# Mutating a minibinder against FliT

The target is the flagellar protein FliT from Spongiibacter.

Target sequence: MAVPADIGALRAAELLSPRQQQLRELLLMTEEIGSLAEQGEWNEALSRQRDRRLAMEAFFAQACSAEESELVAQVIQHILTIDDRVSTALANKRNTLSHKQLEHRRKAQNVGRYLSNC

Starting binder sequence: MTKKEAIKKLKEIMDNPKHKEIFKNPSDEKAPKNIKLIGKILIILSTGNYDEEEIKELVDELLQ

Computed backbone of the complex, before any changes:
């Protein structure tokens, strides 16, 4: 199985090894986290970050081969770019809303109750 | 080392031409080692409560 030459090829590939599938999943999760953050869906973005952490733990538990290193480095660069934007935006929001963080979590748990009023 | 400082430092490392050449050379053993260290850092940073000294130590190891 040939290693995709870049992120675009990884995303578009029809045939991937199980390891390459893990790497594509990390890429796609990262893009989803960025998209959710852009939409202001911070609870979902944070939940997806937890899911991605588990996927990262699984992927990085195996040593990278020399052949995949350039592609993995490109995925890492993409992750860092998106995470930088998300982390900056989230830090700014947390400074503004730090005193209401527990209330926000409570609202997410009680979505059904709030839907009755909509 | 804060999360923002660590992300910025990792981006600087990945953008450095010397490190980019390491990742492009499939026979260079440093590429797998650096990726493993970066992976550890990314995983730790994705927790809400991480040890800033541990991050600094891993980043320092990466810079060697």
């Amino acid at each position: 199985m040939a290693v995709p030459a870049d992120i675009g090829a990884l995303r578009a590939a029809e045939l991937l090894s199980p390891r390459q599938q893990q790497l594509r999943e990390l890429l796609l999760m990262t893009e989803e986290i960025g998209s959710l953050a852009e939409q202001g869906e911070w609870n979902e973005a944070l939940s997806r970050q937890r899911d991605r952490r588990l996927a990262m733990e699984a992927f990085f538990a195996q040593a990278c081969s020399a052949e995949e290193s350039e592609l993995v480095a490109q995925v890492i660069q993409h992750i860092l770019t998106i995470d930088d934007r998300v982390s900056t935006a989230l830090a700014n929001k947390r400074n503004t809303l730090s005193h209401k963080q527990l209330e926000h979590r409570r609202k997410a748990q009680n979505v059904g109750r709030y839907l009755s009023n909509c | 080392m804060t999360k923002k400082e660590a992300i910025k430092k990792l981006k600087e490392i990945m953008d450095n031409p010397k490190h980019k050449e390491i990742f492009k050379n499939p026979s260079d053993e440093k590429a797998p080692k650096n990726i493993k260290l970066i992976g550890k850092i990314l995983i730790i940073l994705s927790t809400g409560n991480y040890d800033e000294e541990e991050i600094k130590e891993l980043v320092d190891e990466l810079l060697q």

Every structure and every effect on binding described here is predicted by computation, not measured.

## 1. What does p.Lys3Arg/p.Ile7Glu/p.Met14Lys do?

In the binder's first helix, Lys3 grazes target Gln49 and Ser87, and Ile7 rests on target Asp83 and Asp84. Met14 covers target Ala73, Ile76 and Gln77, with a backbone hydrogen bond to the last.

The mutant is far less likely to bind, by the model, and has no reliable placement. Plausibly Glu7 is repelled by the aspartates, while Lys14 brings charge to a largely nonpolar patch. The starting design remains the parent, the best so far and the base for each new mutant.

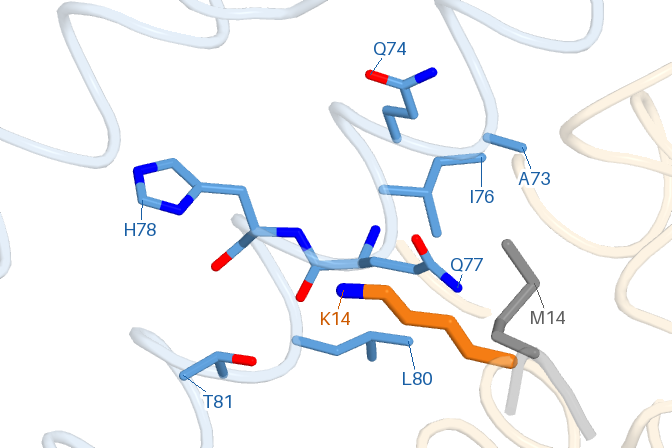
The p.Met14Lys mutation laid onto the parent's pose near target Ala73, Ile76 and Gln77, with the old side chain gray, the new one orange and target residues blue. Throughout, dashed lines are the polar contacts of just the one model drawn; the text goes by what most predictions agree on, which may be fewer bonds.

## 2. How does p.Phe23Lys/p.Pro26Asp fare?

Binder Phe23, in helix 2, touches target Ala73, and Pro26 in the following loop meets target Ala66.

The modelled interaction gets weaker. Neither new residue holds a contact, and binder Lys24 leaves target Glu70. Charged groups are probably poor partners for the alanines' methyl groups.

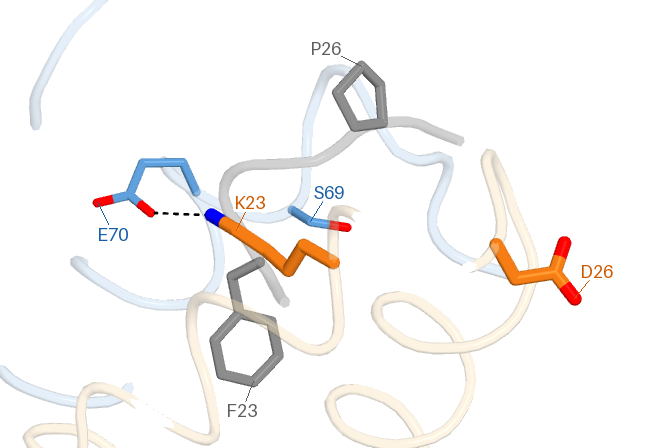
The p.Phe23Lys/p.Pro26Asp sites near target Ser69 and Glu70, with the parent laid onto the new pose.

## 3. What comes of p.Ile7Ala/p.Leu10Met/p.Ser46Met?

Binder Ile7 lies against target Asp83 and Asp84, Leu10 against target Leu80, and Ser46, in helix 3, against target Arg53.

This set is predicted to be severely damaging, and no dependable complex emerges. Alanine may leave a gap where isoleucine sat, though either flexible methionine could also contribute.

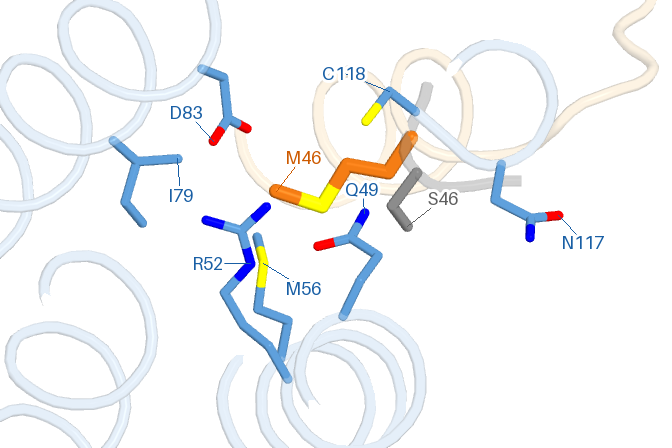
The p.Ser46Met site with target Gln49, Arg52, Met56 and Asp83.

## 4. What happens with p.Phe23Lys/p.Leu42Pro/p.Thr47Glu?

Binder Phe23 contacts target Ala73, Leu42 in helix 3 contacts target Ile76, and the loop residue Thr47 contacts target Arg53.

The mutant underperforms badly in silico and cannot be placed with confidence. Proline lacks the backbone hydrogen a helix needs, so a distorted helix 3 is a reasonable suspect, alongside the lost phenyl ring.

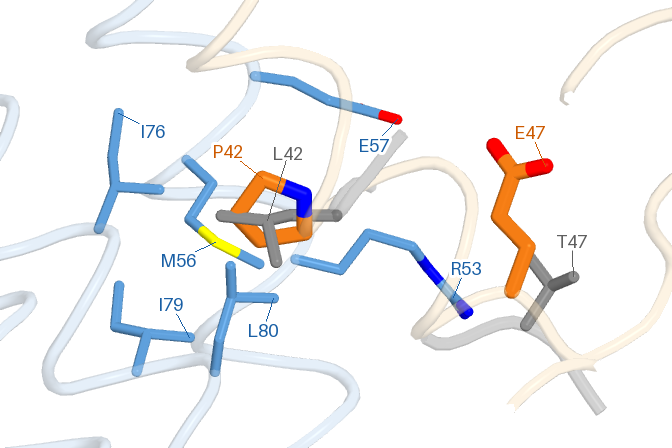
The p.Leu42Pro/p.Thr47Glu sites with target Arg53, Met56 and Ile76.

## 5. Does p.Ile7Tyr/p.Asp15Lys/p.Pro26Ala make a difference?

In binder helix 1, Ile7 sits on target Asp83 and Asp84, and Asp15 brushes target Gln77. Binder Pro26 leans on target Ala66.

These mutations are expected to hurt. Tyr7 keeps both aspartates and adds target Leu80, Lys15 stays peripheral, and Ala26 loses contact. The binder shifts, parting its Ile43 from target Phe60 and its Ser46 from target Arg53. Perhaps accommodating the bulky ring disturbs the fit elsewhere.

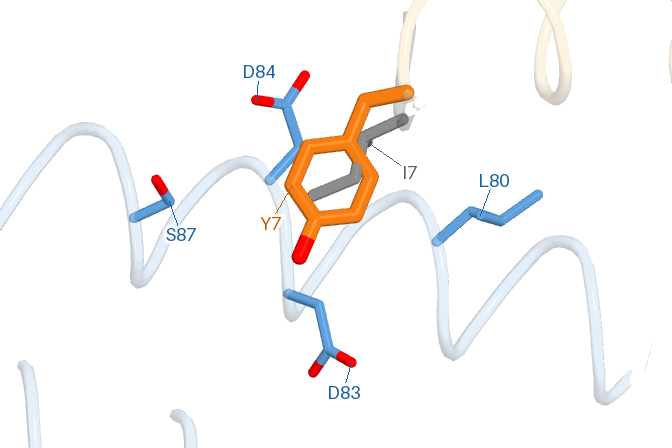
The p.Ile7Tyr site with target Leu80, Asp83 and Asp84.

## 6. What is the effect of p.Asp15Ser/p.Pro32Tyr?

Both binder residues make only glancing contact: Asp15 with target Gln77, and Pro32, in helix 3, with target Cys64, Ser65, Ala66 and Ser69.

The pair is predicted to be tolerated, with little net change, and is not kept. Tyr32 hydrogen-bonds to the backbone of target Ala61 and touches target Gln62. As the binder shifts, its Lys11 trades a salt bridge with target Asp84 for a hydrogen bond to target Thr81. Gains and losses seem to cancel.

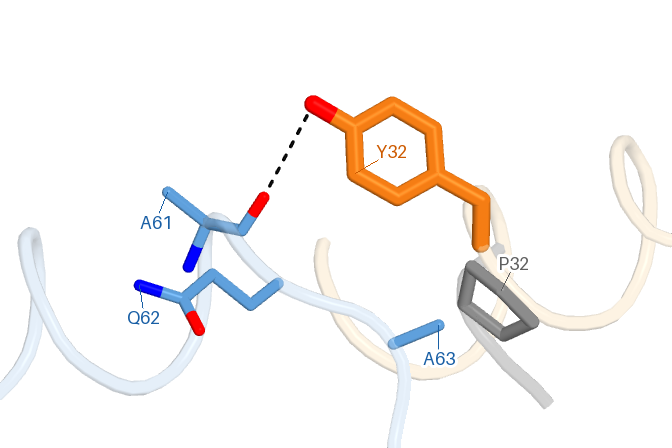
The p.Pro32Tyr site near target Ala61, Gln62 and Ala63, with the parent laid onto the new pose.

## 7. Where does p.Asp15Gly/p.Ile35Val/p.Leu42Phe lead?

In binder helix 3, Ile35 nestles among target Phe60, Cys64, Val72 and Ile76, and Leu42 shares that isoleucine. Binder Asp15 skims target Gln77.

By the model, binding becomes much less likely, with no trustworthy arrangement. Valine may underfill the hydrophobic patch, phenylalanine may crowd it, and glycine could loosen helix 1.

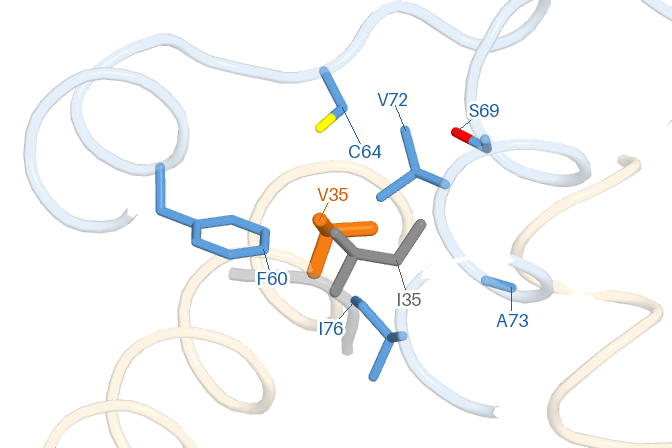
The p.Ile35Val site with target Phe60, Cys64, Val72 and Ile76.

## 8. What about p.Pro32Leu/p.Ile35Leu?

Binder Pro32 only skirts the target loop at Cys64 and Ser65, while Ile35 occupies the hydrophobic patch around target Val72.

The mutant outperforms the parent in silico and replaces it. Leu32 settles against target Cys64 and Ser65. Leu35 keeps target Cys64 and Val72 but exchanges Phe60 and Ile76 for Ser69 and Ala73. Leucine's shape and reach may suit this end of the site, although the two mutations cannot be judged separately.

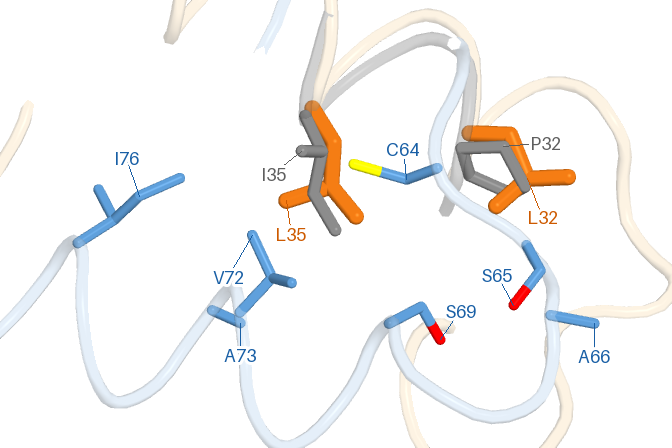
The p.Pro32Leu/p.Ile35Leu sites with target Cys64, Ser65, Ser69, Val72 and Ala73.

## 9. How does p.Lys4Thr/p.Phe23Val/p.Leu35Gln compare?

Binder Lys4, in helix 1, grazes target Ser87 and Thr88. Phe23 touches target Ala73 and has a backbone hydrogen bond to target Ser69, while Leu35 covers both, plus target Cys64 and Val72.

The modelled interaction gets much weaker. Val23 reaches target Glu70 and Ala73, but Gln35 holds only a hydrogen bond to target Ser69. That polar link probably cannot repay the lost hydrophobic packing.

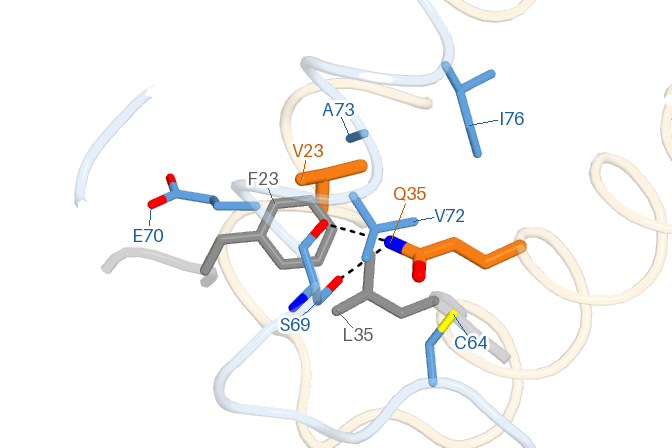
The p.Phe23Val/p.Leu35Gln sites with target Ser69, Glu70, Val72 and Ala73.

## 10. What follows from p.Ile7Val/p.Lys11Glu/p.Phe23Arg?

Binder Ile7 and Lys11 both lie on target Leu80 and Asp84, the lysine forming a salt bridge with the aspartate. Binder Phe23 sits by target Ser69 and Ala73.

The combination is expected to hurt greatly. Arg23 gains a salt bridge to target Glu70, but Val7 scarcely reaches the target and Glu11 keeps only target Leu80. Helix 1 likely suffers from both reduced packing and a negative charge facing acidic residues.

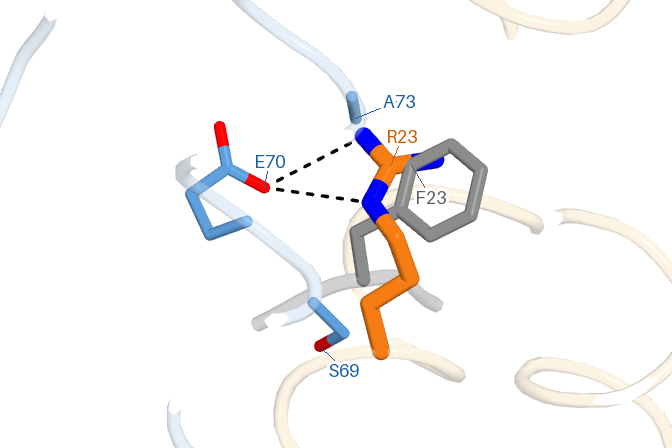
The p.Phe23Arg site with target Ser69, Glu70 and Ala73.

## 11. What does p.Phe23Leu/p.Gly39Leu/p.Leu42Ile change?

Binder Phe23 rests on target Ala73. In helix 3, Gly39 hardly meets target Phe60, and Leu42 contacts target Ile76.

The mutant underperforms by a wide margin in silico. Leu39 engages target Phe60 and Ile76, and Ile42 finds target Met56, Ile79 and Leu80, yet Leu23 nearly lets go and binder Lys24 loses target Glu70. Added bulk on helix 3 might pry helix 2 away, so new hydrophobic contacts need not mean a better fit.

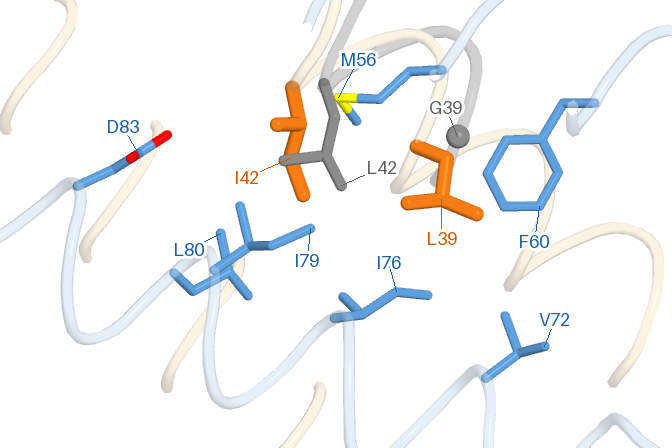
The p.Gly39Leu/p.Leu42Ile sites with target Met56, Phe60, Ile76, Ile79 and Leu80.

## 12. How does the binder take p.Lys3Pro/p.Ile7Met?

Binder Lys3 brushes target Gln49, and Ile7 spans target Leu80, Asp83 and Asp84.

The pair is predicted to be highly damaging. Pro3 has no lasting contact, and Met7 keeps the aspartates but loses target Leu80. These modest changes hardly explain so large a drop, though proline might also disturb the start of the helix.

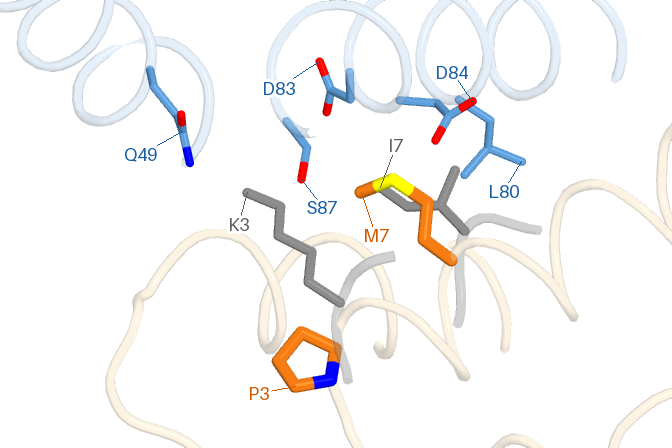
The p.Lys3Pro/p.Ile7Met sites with target Gln49, Leu80, Asp83 and Asp84.

## 13. What results from p.Lys4Thr/p.Phe23Asn/p.Leu42Glu?

Binder Lys4 skims target Ser87 and Thr88, while Phe23 and Leu42 cover target Ala73 and Ile76, respectively.

The mutant is less likely to bind, by the model, and docks differently. Thr4 is free, Asn23 meets target Trp42 and hydrogen-bonds to target Asn43, and Glu42 forms a salt bridge with target Arg53. The polar replacements presumably no longer suit the original nonpolar surface.

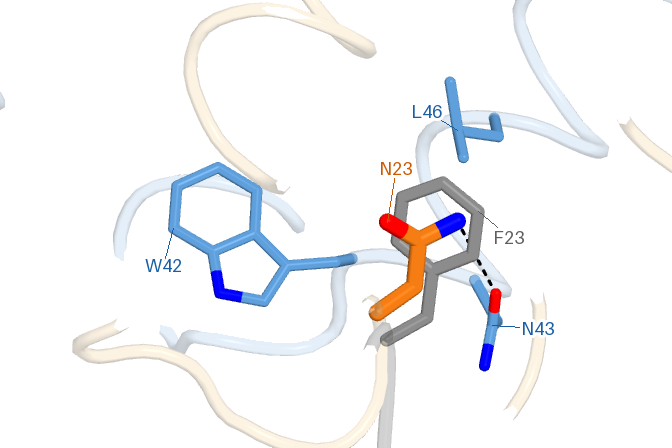
The p.Phe23Asn site near target Trp42, Asn43 and Leu46, with the parent laid onto the new pose.

## 14. How does p.Lys3Asp/p.Lys24Arg/p.Ser46Asn turn out?

Binder Lys3 lightly touches target Gln49, Lys24 in helix 2 lies against target Glu70, and Ser46 meets target Arg53.

These mutations are expected to hurt substantially, and the model finds no convincing complex. Asp3 adds negative charge to a helix facing target aspartates, but without contacts the cause stays open.

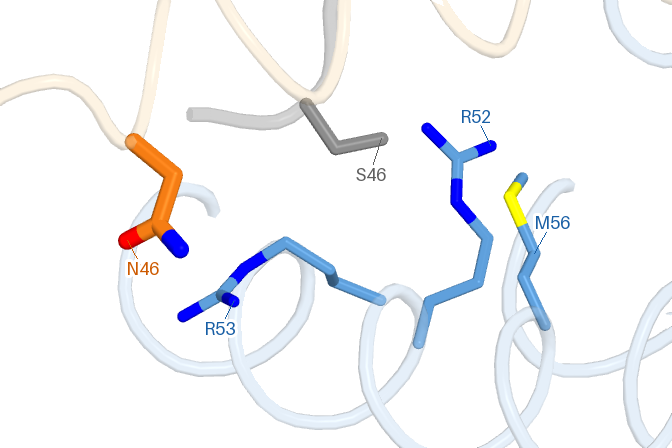
The p.Ser46Asn mutation laid onto the parent's pose near target Arg52, Arg53 and Met56.

## 15. What does p.Lys4Glu/p.Pro26Gly/p.Ser27Lys do?

Binder Lys4 just reaches target Ser87 and Thr88. In the loop after helix 2, Pro26 leans on target Ala66, and Ser27 has no regular partner.

The modelled interaction gets stronger, and this mutant becomes the parent. Glu4 forms a salt bridge with target Arg94, Gly26 grazes target Ala66 and Ser69, and Lys27 stays free. Binder Leu42 loses target Ile76. Turning a like charge into an opposite one near the arginine is a plausible explanation, though the loop mutations may contribute.

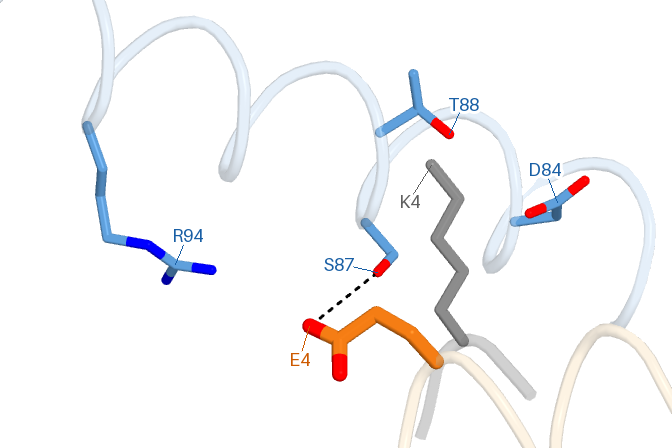
The p.Lys4Glu site with target Ser87, Thr88 and Arg94.

## 16. Does p.Leu32Val/p.Thr47Lys/p.Gly48Glu matter?

In this parent, binder Leu32 only brushes the region around target Ser65. In the loop after helix 3, Thr47 grazes target Arg53 and Gly48 holds no contact.

The modelled interaction is essentially unchanged, so the parent stays. Val32 and Lys47 remain marginal, Glu48 just reaches target Arg50, and binder Leu42 regains target Ile76. Such lightly engaged positions seem to allow some variety.

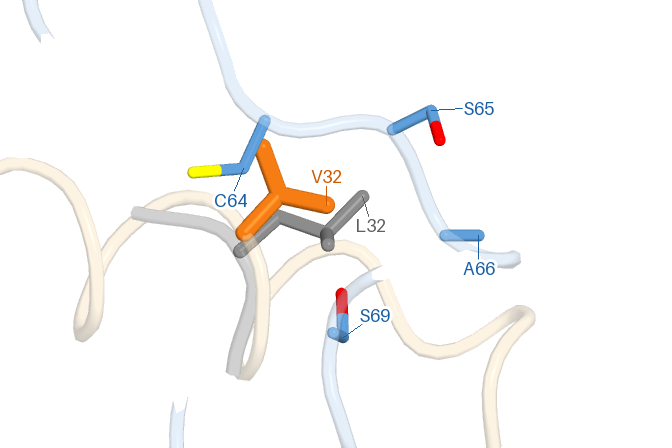
The p.Leu32Val site with target Cys64, Ser65, Ala66 and Ser69.

## 17. What comes of p.Lys24Arg/p.Ser46Trp/p.Ile55Val?

Binder Lys24 touches target Glu70 and Ser46 touches target Arg53. Ile55, in helix 4, has no stable target contact.

The set is predicted to be advantageous and is carried forward. Arg24 forms a salt bridge with target Glu70, lies over target Ala73 and hydrogen-bonds to target Gln77. Trp46 spreads across target Gln49, Asp83 and Ser87, with a hydrogen bond to that aspartate and a backbone one to target Arg53.

Arginine's reach and tryptophan's broad ring apparently outweigh lost packing, including that of binder Phe23 on target Ala73. Still, p.Lys24Arg also appears in mutant 14, so it guarantees nothing alone.

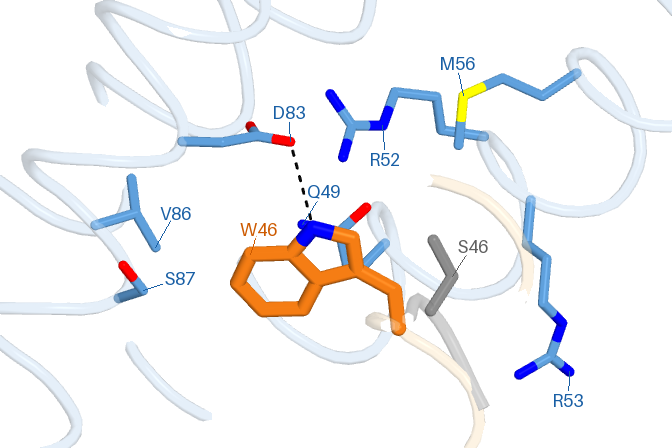
The p.Ser46Trp site with target Gln49, Arg53, Asp83 and Ser87.

## 18. How does p.Arg24Phe/p.Ile43Tyr/p.Gly48Ala fare?

Binder Arg24 bonds to target Glu70 and Gln77, Ile43 in helix 3 rests on target Arg53, Met56 and Glu57, and Gly48 is free.

The mutant underperforms heavily in silico. Phe24 covers the same area without the salt bridge or hydrogen bond, Tyr43 loses target Met56, and Ala48 finds no partner. This suggests that aromatic bulk replaces neither arginine's polar bonds nor isoleucine's fit, though their shares are unknown.

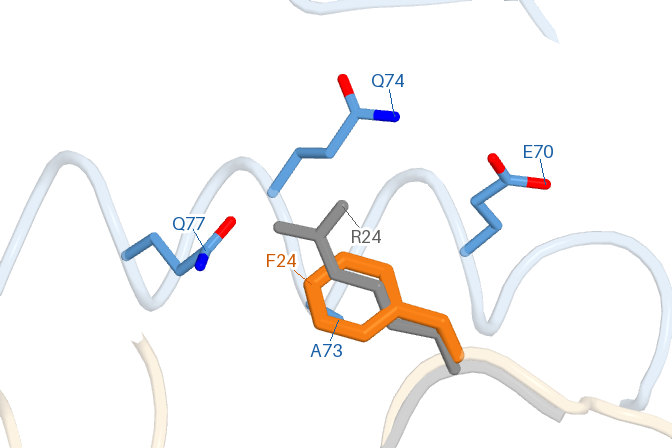
The p.Arg24Phe site with target Glu70, Ala73 and Gln77.

## 19. What happens with p.Lys11Arg/p.Lys36Phe/p.Trp46Arg?

Binder Lys11 lies along target Leu80 and Thr81 and pairs with target Asp84. In helix 3, Lys36 skims target Phe60 and Ala61, and Trp46 covers target Gln49, Asp83 and Ser87.

By the model, this mutant is far less likely to bind. Arg11 keeps the salt bridge but loses target Thr81, and Phe36 gains packing around target Phe60. Arg46 pairs with target Asp83 but sits close to target Arg52, while binder Ile7 and Lys8 lose their aspartate contacts. Repulsion between like charges, the missing indole and a loosened helix 1 could all contribute.

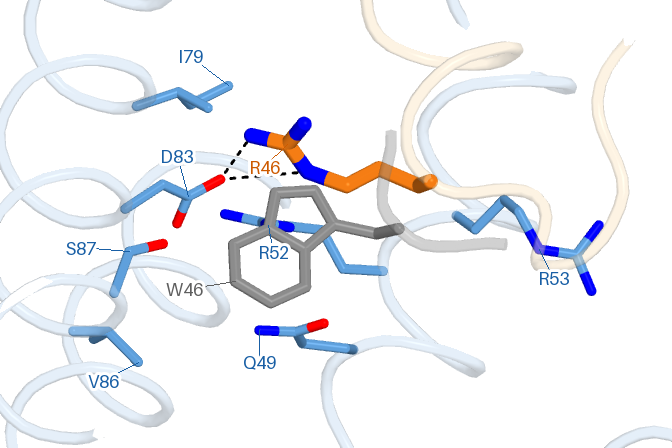
The p.Trp46Arg site with target Arg52, Arg53 and Asp83.

## What FliT wants from a binder

The best design is mutant 17, which far outperforms the start in silico. It carries p.Lys4Glu/p.Lys24Arg/p.Pro26Gly/p.Ser27Lys/p.Pro32Leu/p.Ile35Leu/p.Ser46Trp/p.Ile55Val.

Final binder sequence: MTKEEAIKKLKEIMDNPKHKEIFRNGKDEKALKNLKLIGKILIILWTGNYDEEEVKELVDELLQ

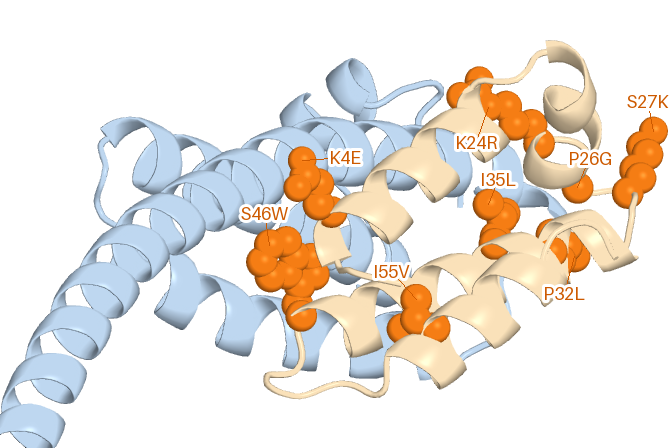
The whole final complex, with the target pale blue, the binder pale orange and side chains that differ from the start as orange spheres.

The predictions favor a hydrophobic center. Binder Leu10, Met14, Ile38, Leu42 and Ile43 cover the surface around target Met56, Ile76 and Leu80, while Leu32 and Leu35 extend the packing toward target Cys64 and Val72. Every mutant that replaces binder Ile7, Phe23 or Leu42 underperforms, although the mutations always come in groups and Phe23 no longer lies against target Ala73 in the final model.

Around that center, the predictions favor complementary charges: binder Lys8 and Lys11 facing target Asp84, Arg24 facing target Glu70, and possibly Glu4, whose bridge to target Arg94 is not among the final contacts. At binder position 46 they favor tryptophan, which offers both a broad surface and a hydrogen bond to target Asp83.

They argue against polar or charged residues in the binder's hydrophobic center, prolines introduced into its helices, acids facing target Asp83 and Asp84, and positive charge beside target Arg52. They also give little reward to a new contact that comes at the cost of the surrounding fit.